Side-chain substitutions in a minibinder against a winged helix-turn-helix protein

The target is a winged helix-turn-helix domain-containing protein from Paraburkholderia atlantica, and the sequence used here may represent a single domain of it. The site is a mostly helical surface, bordered by strands and a loop. The binder is a helical minibinder of 74 residues. All structures and changes in binding described here come from computation, with no experimental measurement behind them.

Target sequence: MKIGDLEVVRASRVVLRSGVPVKLSNRAYDLLELLIDANGALVSTKTILTKVWPTTIVEENNIQVHIYALRRMLGQHKHLIQTSFGRGYRLALSVAPDLKNATTHRPGKRSRESNLMGIRTGISP

Starting design: SNADYRNPAVYNRMMDQLWQNDEFFRIGDDFLSGRTSEAELRRRVEALLRKNGITDEARVRYYAGSLVLLVKSQ

Backbone model:
């Protein structure tokens, strides 16, 4: 499975960047997989605590440790992990190319990037 | 006083702004790579908090402490 410039290999619980393993803790990987399995839906902080720490009582700041690690790993794609204030987190999944209403005109910084991957995310309200 | 600086909603909103900030990740990476000391990590995080509109020194100290621990936990 692809997320930004990363490939997630579930069978071996490894994340690759251009075929090279990225360092990631087991808890951070569990959190990533939980967000993937939600298919872009919000995953509440309570659900994260229950699923990632099923036998340990931890505070919400432990989630932030692993969210920080996942965002560091994503680099320029860190925006794909989105926070819902006081509620939880979601992973913004790529939408298959759909030209019907795929017009997006973000100014970008210096370039007007056309949709090279055929994805113009429908991340508008 | 600063009774609300420990309020989770206020803290989470500030953190979400910082998580979109490339400077915060650069500050963390400089420390984790060994290019800067823990003292410099704290100074840079405090400066970033002020730059993002957090002007109360008790809040700056509290949030910076949390952010330094977050970076060190990596």
């Amino acid at each position: 499975m692809k997320i930004g410039d990363l490939e997630v290999v579930r069978a071996s619980r490894v994340v690759l960047r251009s075929g090279v393993p990225v360092k990631l803790s087991n808890r951070a990987y569990d959190l990533l997989e939980l967000l993937i399995d939600a298919n872009g839906a919000l995953v509440s902080t309570k659900t994260i605590l229950t699923k990632v720490w099923p036998t340990t009582i931890v505070e919400e700041n432990n989630i932030q440790v692993h969210i920080y690690a996942l965002r560091r790993m994503l680099g320029q794609h860190k925006h794909l992990i989105q926070t819902s204030f006081g509620r939880g987190y979601r992973l913004a999944l790529s939408v298959a190319p759909d030209l019907k209403n795929a017009t997006t005109h973000r100014p970008g910084k210096r370039s007007r990037e056309s949709n090279l991957m055929g994805i113009r995310t429908g991340i508008s309200p | 006083s600063n009774a609300d600086y420990r309020n989770p909603a206020v803290y989470n909103r500030m953190m979400d702004q910082l998580w979109q900030n490339d400077e915060f990740f650069r500050i963390g990476d400089d420390f984790l790579s060994g290019r800067t000391s823990e003292a410099e990590l704290r100074r840079r995080v405090e400066a970033l908090l002020r730059k993002n509109g957090i002007t109360d020194e008790a809040r700056v100290r509290y949030y910076a402490g949390s952010l330094v621990l977050l970076v060190k936990s990596q």

The helical part of the site offers nonpolar surface at Val65, Ile67, Tyr68 and Ala69, along with the polar Gln64 and the basic Arg71, Arg72 and Lys78. In the starting design, binder helices 1, 2 and 4 meet around target Tyr68, and helix 1 also reaches target Thr83 and Phe85. Each mutant is made from, and compared with, the best design so far, and every substitution is in the binder.

1. Phe25 in helix 2 is changed to Met, and Leu70 in helix 4 to Asn. Phe25 lies against target Tyr68, Arg71, Arg72 and Lys78, and Leu70 against target Gln64, Val65 and Tyr68. The mutant ranks worse than the starting design, and its position on the target is uncertain. A polar amide may suit the surface around target Val65 poorly, although the two effects cannot be separated.

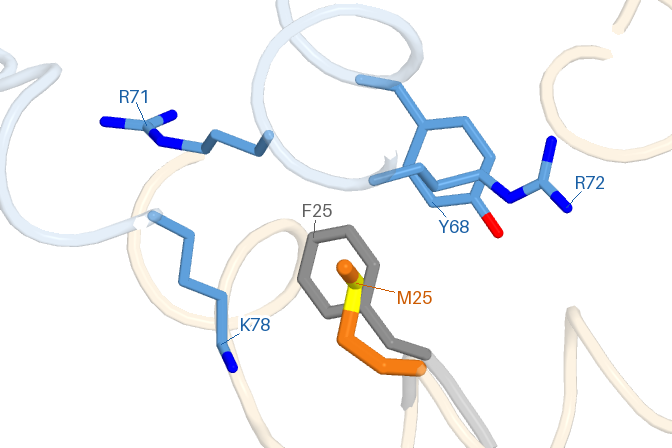
Phe25 to Met near target Tyr68, Arg71, Arg72 and Lys78, overlaid on the earlier pose, with the old side chain gray, the new one orange and target residues blue. Each close-up shows one of several predicted models, with close polar atoms joined by dashes; the text goes by what most predictions agree on, which may be fewer bonds.

2. The substitutions are Phe24 to Val, Ser73 to Val and Gln74 to Leu. Phe24, in helix 2, touches target Tyr68, and Ser73, in helix 4, touches target Val65. The terminal Gln74 hydrogen bonds to the target backbone at Val65 and rests on Tyr68 and Ala69. This mutant scores far below the starting design and cannot be placed reliably. Leucine has no side-chain hydrogen-bonding group, which may contribute to the loss.

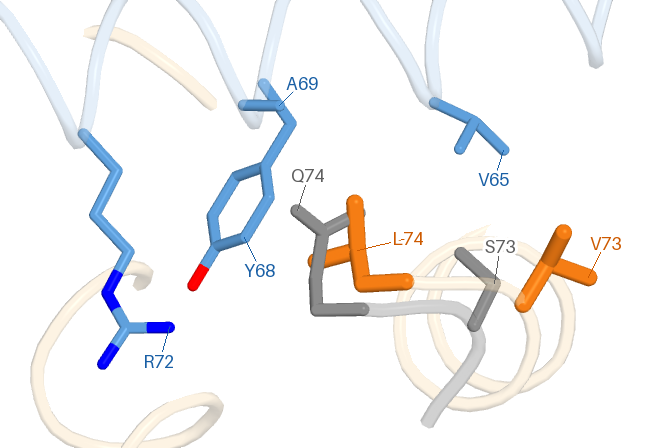
Gln74 to Leu and Ser73 to Val, with target Val65, Tyr68, Ala69 and Arg72.

3. Asn12 to Glu, in helix 1, is combined with Phe24 to Ile and Phe25 to Met. Asn12 only grazes target Phe85 and Gly86, while both phenylalanines meet target Tyr68. The ranking is essentially unchanged, and the starting design is retained. In a shifted pose, Glu12 contacts target Phe85 and hydrogen bonds to the Gly86 backbone, Ile24 makes no lasting contact, and Met25 keeps the partners of Phe25. Binder Asp16 gains a salt bridge to target Arg71, which binder Trp19 no longer touches. Gains and losses may cancel, with methionine apparently a passable replacement for the ring.

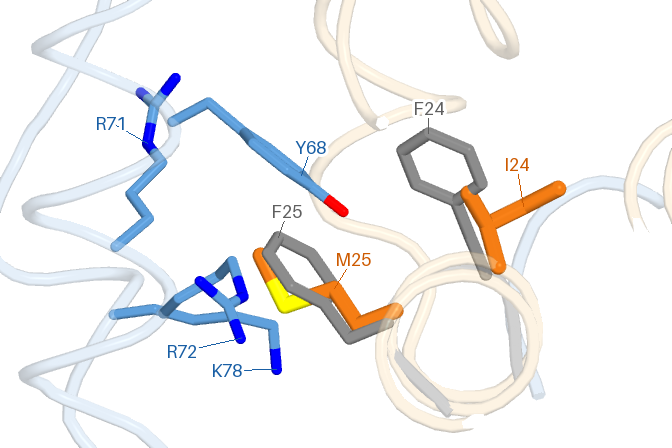
Phe25 to Met and Phe24 to Ile near target Tyr68, Arg71, Arg72 and Lys78, with the old binder overlaid on the new pose.

4. Phe25 alone is changed, to Ser, removing the ring that lies among target Tyr68 and the basic side chains. The mutant is predicted to bind more weakly, and no dependable model of its complex emerges. Serine is probably too small and polar to cover the tyrosine ring and the aliphatic stems of arginine and lysine.

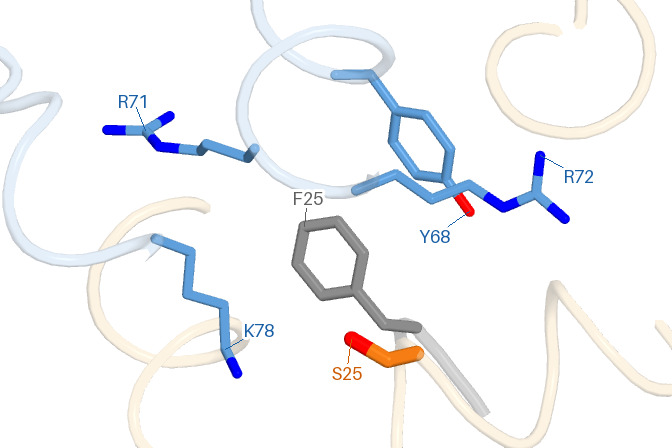
Phe25 to Ser, with target Tyr68, Arg71, Arg72 and Lys78.

5. This mutant carries Asp16 to Met, Asp22 to Asn and Phe25 to Glu. Asp16, in helix 1, hydrogen bonds to target Thr83 and touches Phe85. Asp22, in helix 2, forms a salt bridge with target Lys78, which Phe25 also contacts. The combination ranks far worse, and its binding mode is unresolved. Losing a salt bridge and a nonpolar ring together may outweigh any attraction between glutamate and the target's basic residues.

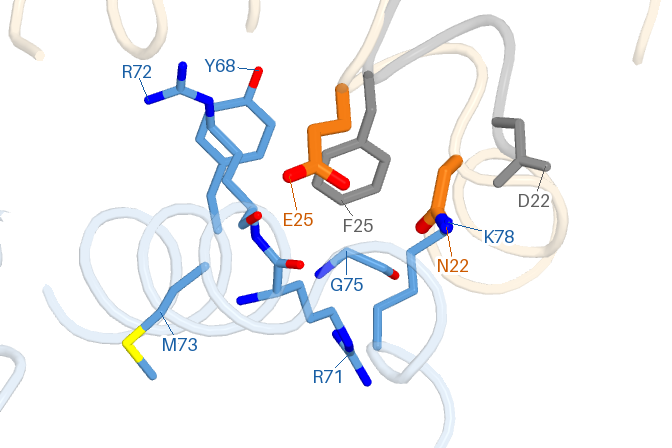
Phe25 to Glu and Asp22 to Asn near target Tyr68, Arg71, Arg72 and Lys78, overlaid on the earlier pose.

6. Asp16 to Asn and Phe24 to Glu alter the residues facing target Thr83 and Tyr68, respectively. The result falls far below the starting design in rank, with no trustworthy geometry to inspect. Asparagine preserves the shape of aspartate, so replacing a ring with a charge at position 24 seems the more disruptive change, but neither is tested alone.

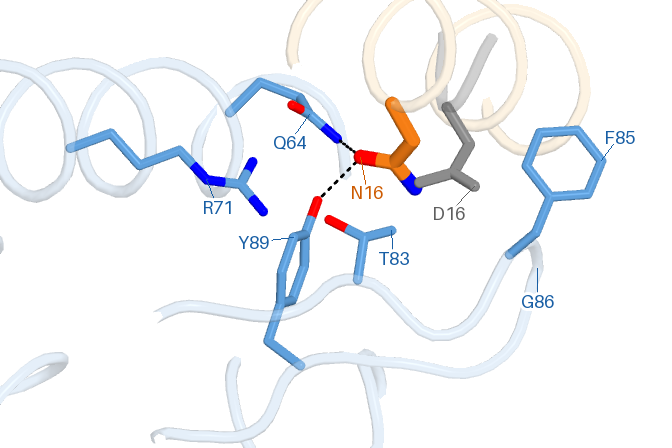
Asp16 to Asn, with target Gln64, Arg71, Thr83, Phe85 and Tyr89.

7. Asn12 to His is paired with Leu32 to Glu in helix 2. Both original residues are peripheral, Asn12 brushing target Phe85 and Gly86, and Leu32 brushing target Arg72. Predicted binding is weaker, and the binder's orientation is uncertain. Such faint original contacts do not explain the decline.

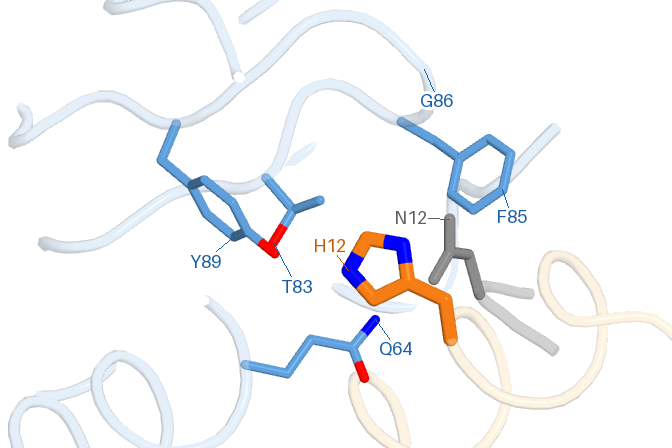
Asn12 to His, with target Gln64, Phe85 and Gly86.

8. Asp16 to Tyr is made on its own, replacing the side chain that hydrogen bonds to target Thr83 and touches Phe85. The mutant scores about level with the starting design and is not carried forward. Tyr16 lies against target Phe85 but gives up Thr83, so contact between the aromatic rings may compensate for the hydrogen bond.

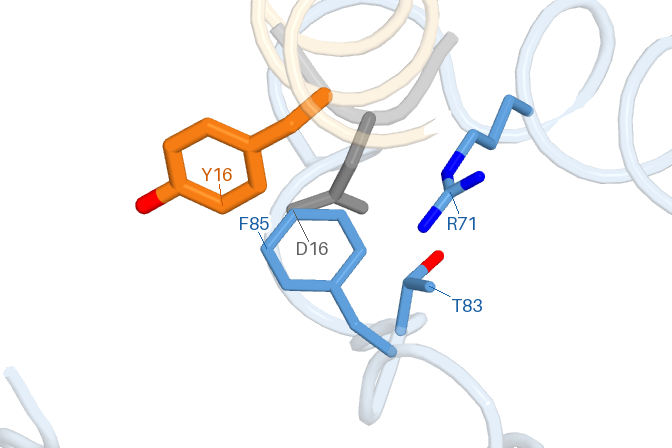
Asp16 to Tyr, with target Arg71, Thr83 and Phe85.

9. Phe24 to Met, Phe25 to Asp and Ser73 to Ala replace both phenylalanines on target Tyr68 and the serine on target Val65. The mutant ranks far worse and has no well-defined placement. A short, polar residue at position 25 is a plausible cause, as in mutant 4, and the accompanying substitutions may add to the cost.

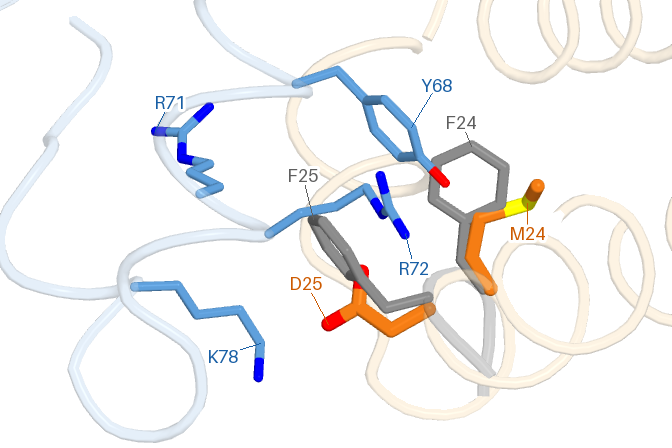
Phe25 to Asp and Phe24 to Met near target Tyr68, Arg71, Arg72 and Lys78, overlaid on the earlier pose.

10. Phe25 to Asp now accompanies Leu70 to Val. Both original residues touch target Tyr68, with Leu70 also reaching target Gln64 and Val65. This pair scores below the starting design, and its contacts cannot be assigned reliably. Both substitutions remove nonpolar surface, a loss that a negative charge near the target's arginines apparently fails to repay.

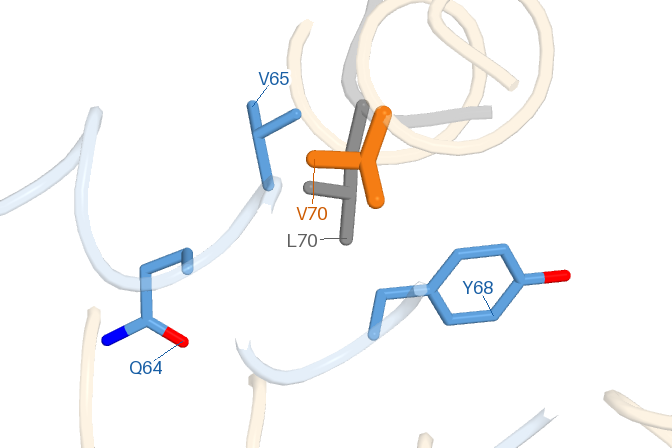
Leu70 to Val, with target Gln64, Val65 and Tyr68.

11. Arg13 to Phe, in helix 1, joins Asp16 to Glu and Phe25 to Leu. Arg13 skims target Phe85, Asp16 bonds to target Thr83, and Phe25 spans target Tyr68 and the basic residues. The mutant ranks worse. The binder moves, with Phe13 settling on target Phe85 and Glu16 preserving the aspartate's contacts, but Leu25 reaches neither target Arg71 nor Arg72. Binder Trp19 also loses target Arg71, and binder Leu70 loses target Gln64. Thinner coverage of the helical surface probably outweighs the gain at the loop.

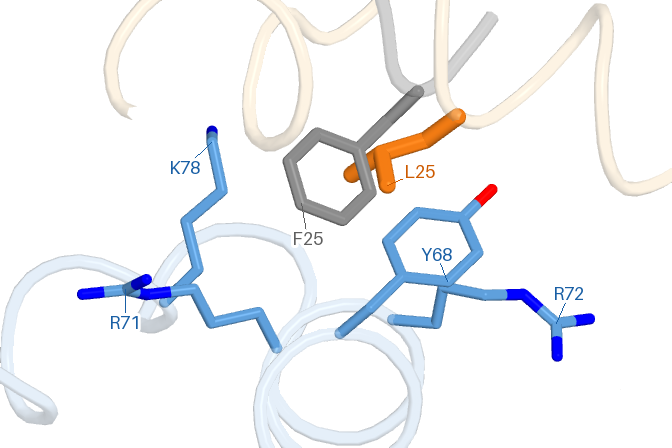
Phe25 to Leu, with target Tyr68, Arg71, Arg72 and Lys78.

12. Leu70, which rests on target Gln64, Val65 and Tyr68, is changed to Ile. The mutant is predicted to bind more tightly and becomes the best design so far. The pose adjusts, and Ile70 keeps target Val65 and Tyr68 while leaving Gln64. No added contact accounts for the gain, though the differently branched side chain may fit this nonpolar patch more closely.

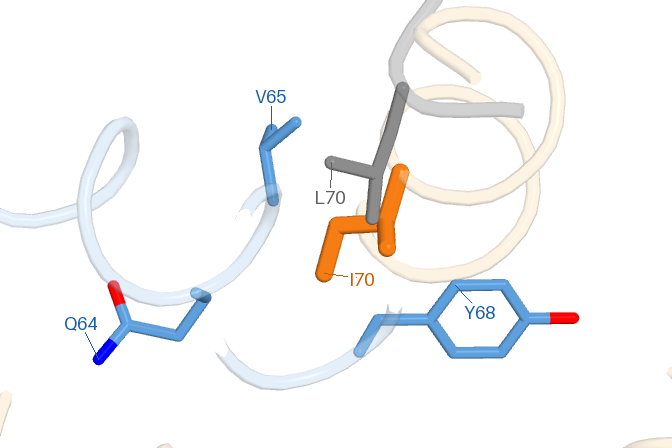
Leu70 to Ile, with target Gln64, Val65 and Tyr68.

13. Asn12 to Glu and Gln17 to Phe, both in helix 1, are combined with the reversion of Ile70 to Leu. Beforehand, Asn12 lightly touches target Gln64 and Phe85, Gln17 has no persistent partner, and Ile70 sits on target Val65 and Tyr68. The mutant scores below the best design so far. In an altered pose, Glu12 again engages target Phe85 and the Gly86 backbone, Phe17 grazes target Ile119, and Leu70 keeps the isoleucine's partners. Given mutant 12, the reversion is a likely contributor.

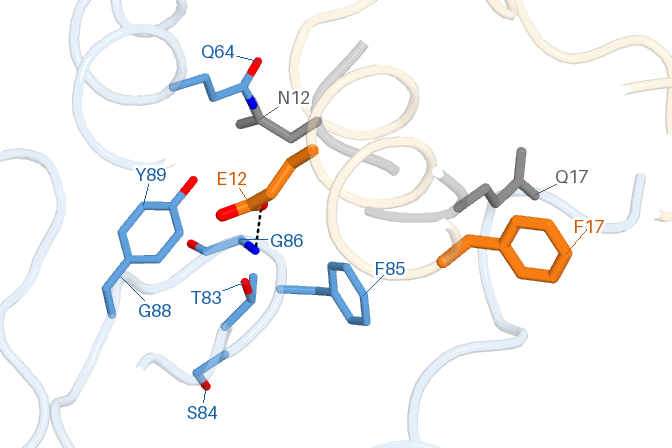
Asn12 to Glu and Gln17 to Phe, with target Gln64, Thr83, Phe85 and Gly86.

14. Ser73, in contact with target Val65, is changed to Ile. The substitution ranks worse. Ile73 still touches the same valine, but the binder is repositioned, suggesting that extra bulk is hard to accommodate here even against a nonpolar partner.

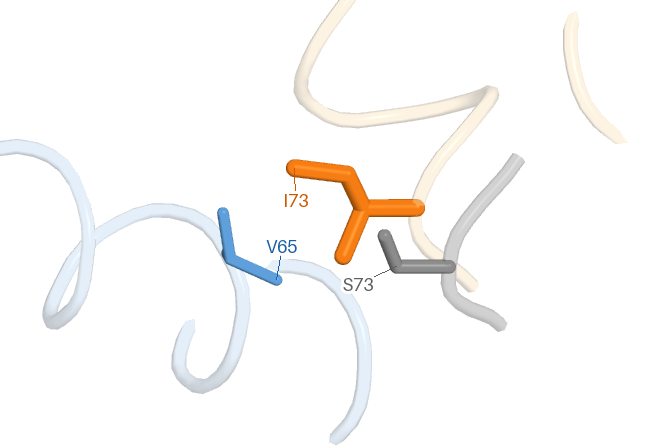
Ser73 to Ile, with target Val65.

15. The substitutions are Tyr11 to Thr in helix 1, Phe25 to Tyr, and Val71 to Tyr in helix 4. At this stage Tyr11 makes only marginal contact with target Gln64, Phe25 lies among target Tyr68 and the basic residues, and Val71 touches target Tyr68. The mutant scores above the best design so far, and all three substitutions are carried forward. Thr11 has no stable target contact, while both new tyrosines keep their predecessors' partners. As the pose changes, binder Trp19 gains target Ile67, and binder Gln20 hydrogen bonds to the backbone of target His79. This reseating may underlie the gain, which cannot be assigned to any one substitution.

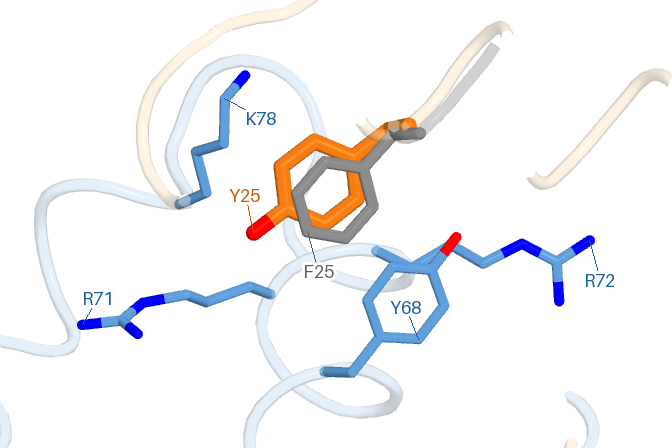
Phe25 to Tyr, with target Tyr68, Arg71, Arg72 and Lys78.

16. Phe24 to Tyr and Ile70 to Pro change residues that share target Tyr68, with Ile70 also on target Val65. Binding is predicted to be far weaker, and the complex cannot be modelled with confidence. Proline lacks the backbone amide hydrogen used in helical hydrogen bonds and may distort helix 4, although a contribution from Tyr24 is not excluded.

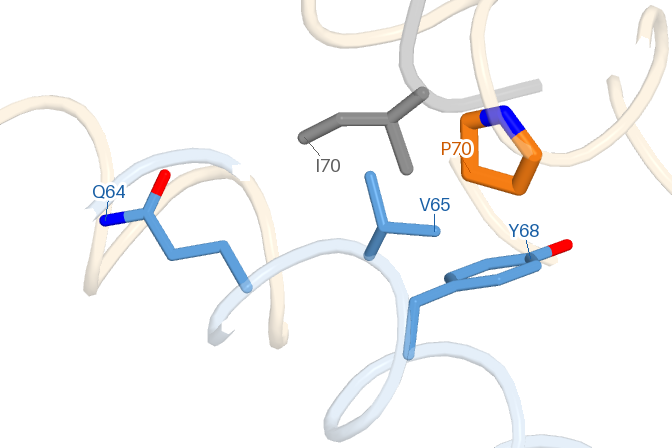
Ile70 to Pro, with target Gln64, Val65 and Tyr68.

17. Trp19 to Ile, in helix 1, is paired with the reversion of Tyr71 to Val. Trp19 covers target Gln64, Ile67, Tyr68 and Arg71, and Tyr71 touches target Tyr68. The mutant ranks better and is adopted as the best design so far. Ile19 lies on target Gln64 and Ile67, its backbone hydrogen bonding to target Arg71, and Val71 retains target Tyr68. In the shifted pose, binder Asn12 trades target Phe85 for hydrogen bonds to target Glu60 and Gln64, binder Arg13 meets target Phe85, and the bond to target His79 is lost. A smaller residue at position 19 may let helix 1 seat more favorably, but the reversion could also contribute.

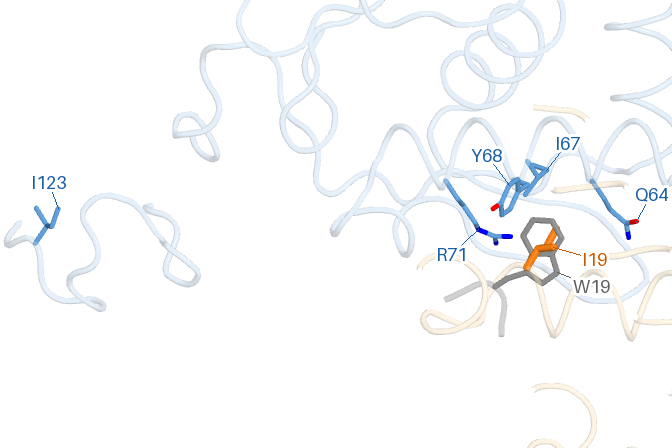
Trp19 to Ile, with target Gln64, Ile67, Tyr68 and Arg71.

18. Tyr25, which contacts target Tyr68, Arg71, Arg72 and Lys78, is changed to Gln. The mutant scores far below the best design so far. Gln25 keeps only target Arg72 and Lys78. The binder shifts, bringing its Ile19 onto target Tyr68 and its Gln20 onto target Arg71, but breaking the backbone hydrogen bond of Ile19. As with serine, a polar side chain seems unable to replace the broad nonpolar face of a ring.

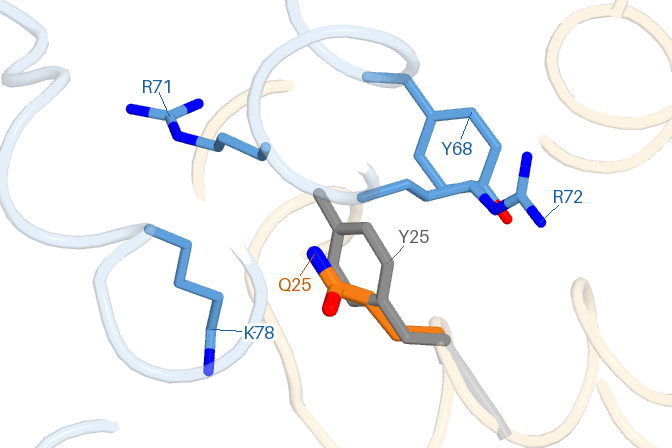
Tyr25 to Gln near target Tyr68, Arg71, Arg72 and Lys78, with the old binder overlaid on the new pose.

The best design overall is mutant 17, which ranks far better than the starting design and has a confidently predicted interface. It carries Tyr11 to Thr, Trp19 to Ile, Phe25 to Tyr and Leu70 to Ile.

Final design: SNADYRNPAVTNRMMDQLIQNDEFYRIGDDFLSGRTSEAELRRRVEALLRKNGITDEARVRYYAGSLVLIVKSQ

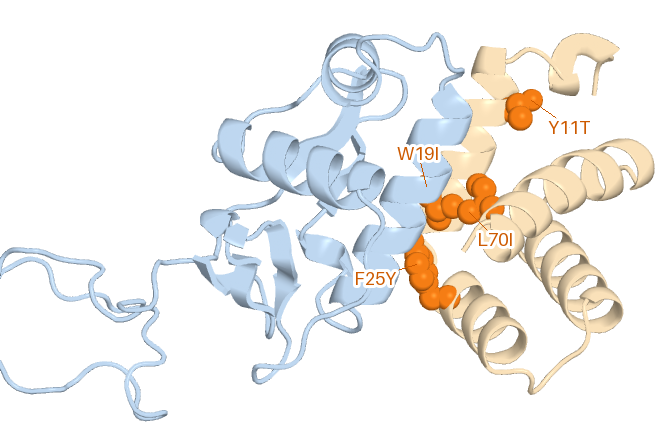
The final complex, with the target pale blue, the binder pale orange and the side chains that differ from the start as orange spheres.

The predictions favor a binder that surrounds target Tyr68 with nonpolar surface, supplied here by Phe24, Tyr25, Ile70 and Val71. Position 25 is best served by an aromatic ring that also reaches target Arg71, Arg72 and Lys78, although methionine is tolerated in one combination. Isoleucine is preferred to leucine at position 70, against target Val65. Isoleucine also appears to suit position 19, against target Gln64 and Ile67, but is never tested alone.

Around this core, the favored design makes polar contacts. Binder Asp22 and Asp29 pair with target Lys78 and Arg72, respectively, binder Asn12 and Asp16 share hydrogen bonds across target Glu60, Gln64 and Tyr89, and binder Gln74 bonds to the backbone of target Val65. Single substitutions argue against serine or glutamine at position 25 and the bulkier isoleucine at position 73. With less certainty, because they occur only in combinations, the predictions also disfavor acidic residues at positions 24 and 25, and asparagine or proline at position 70.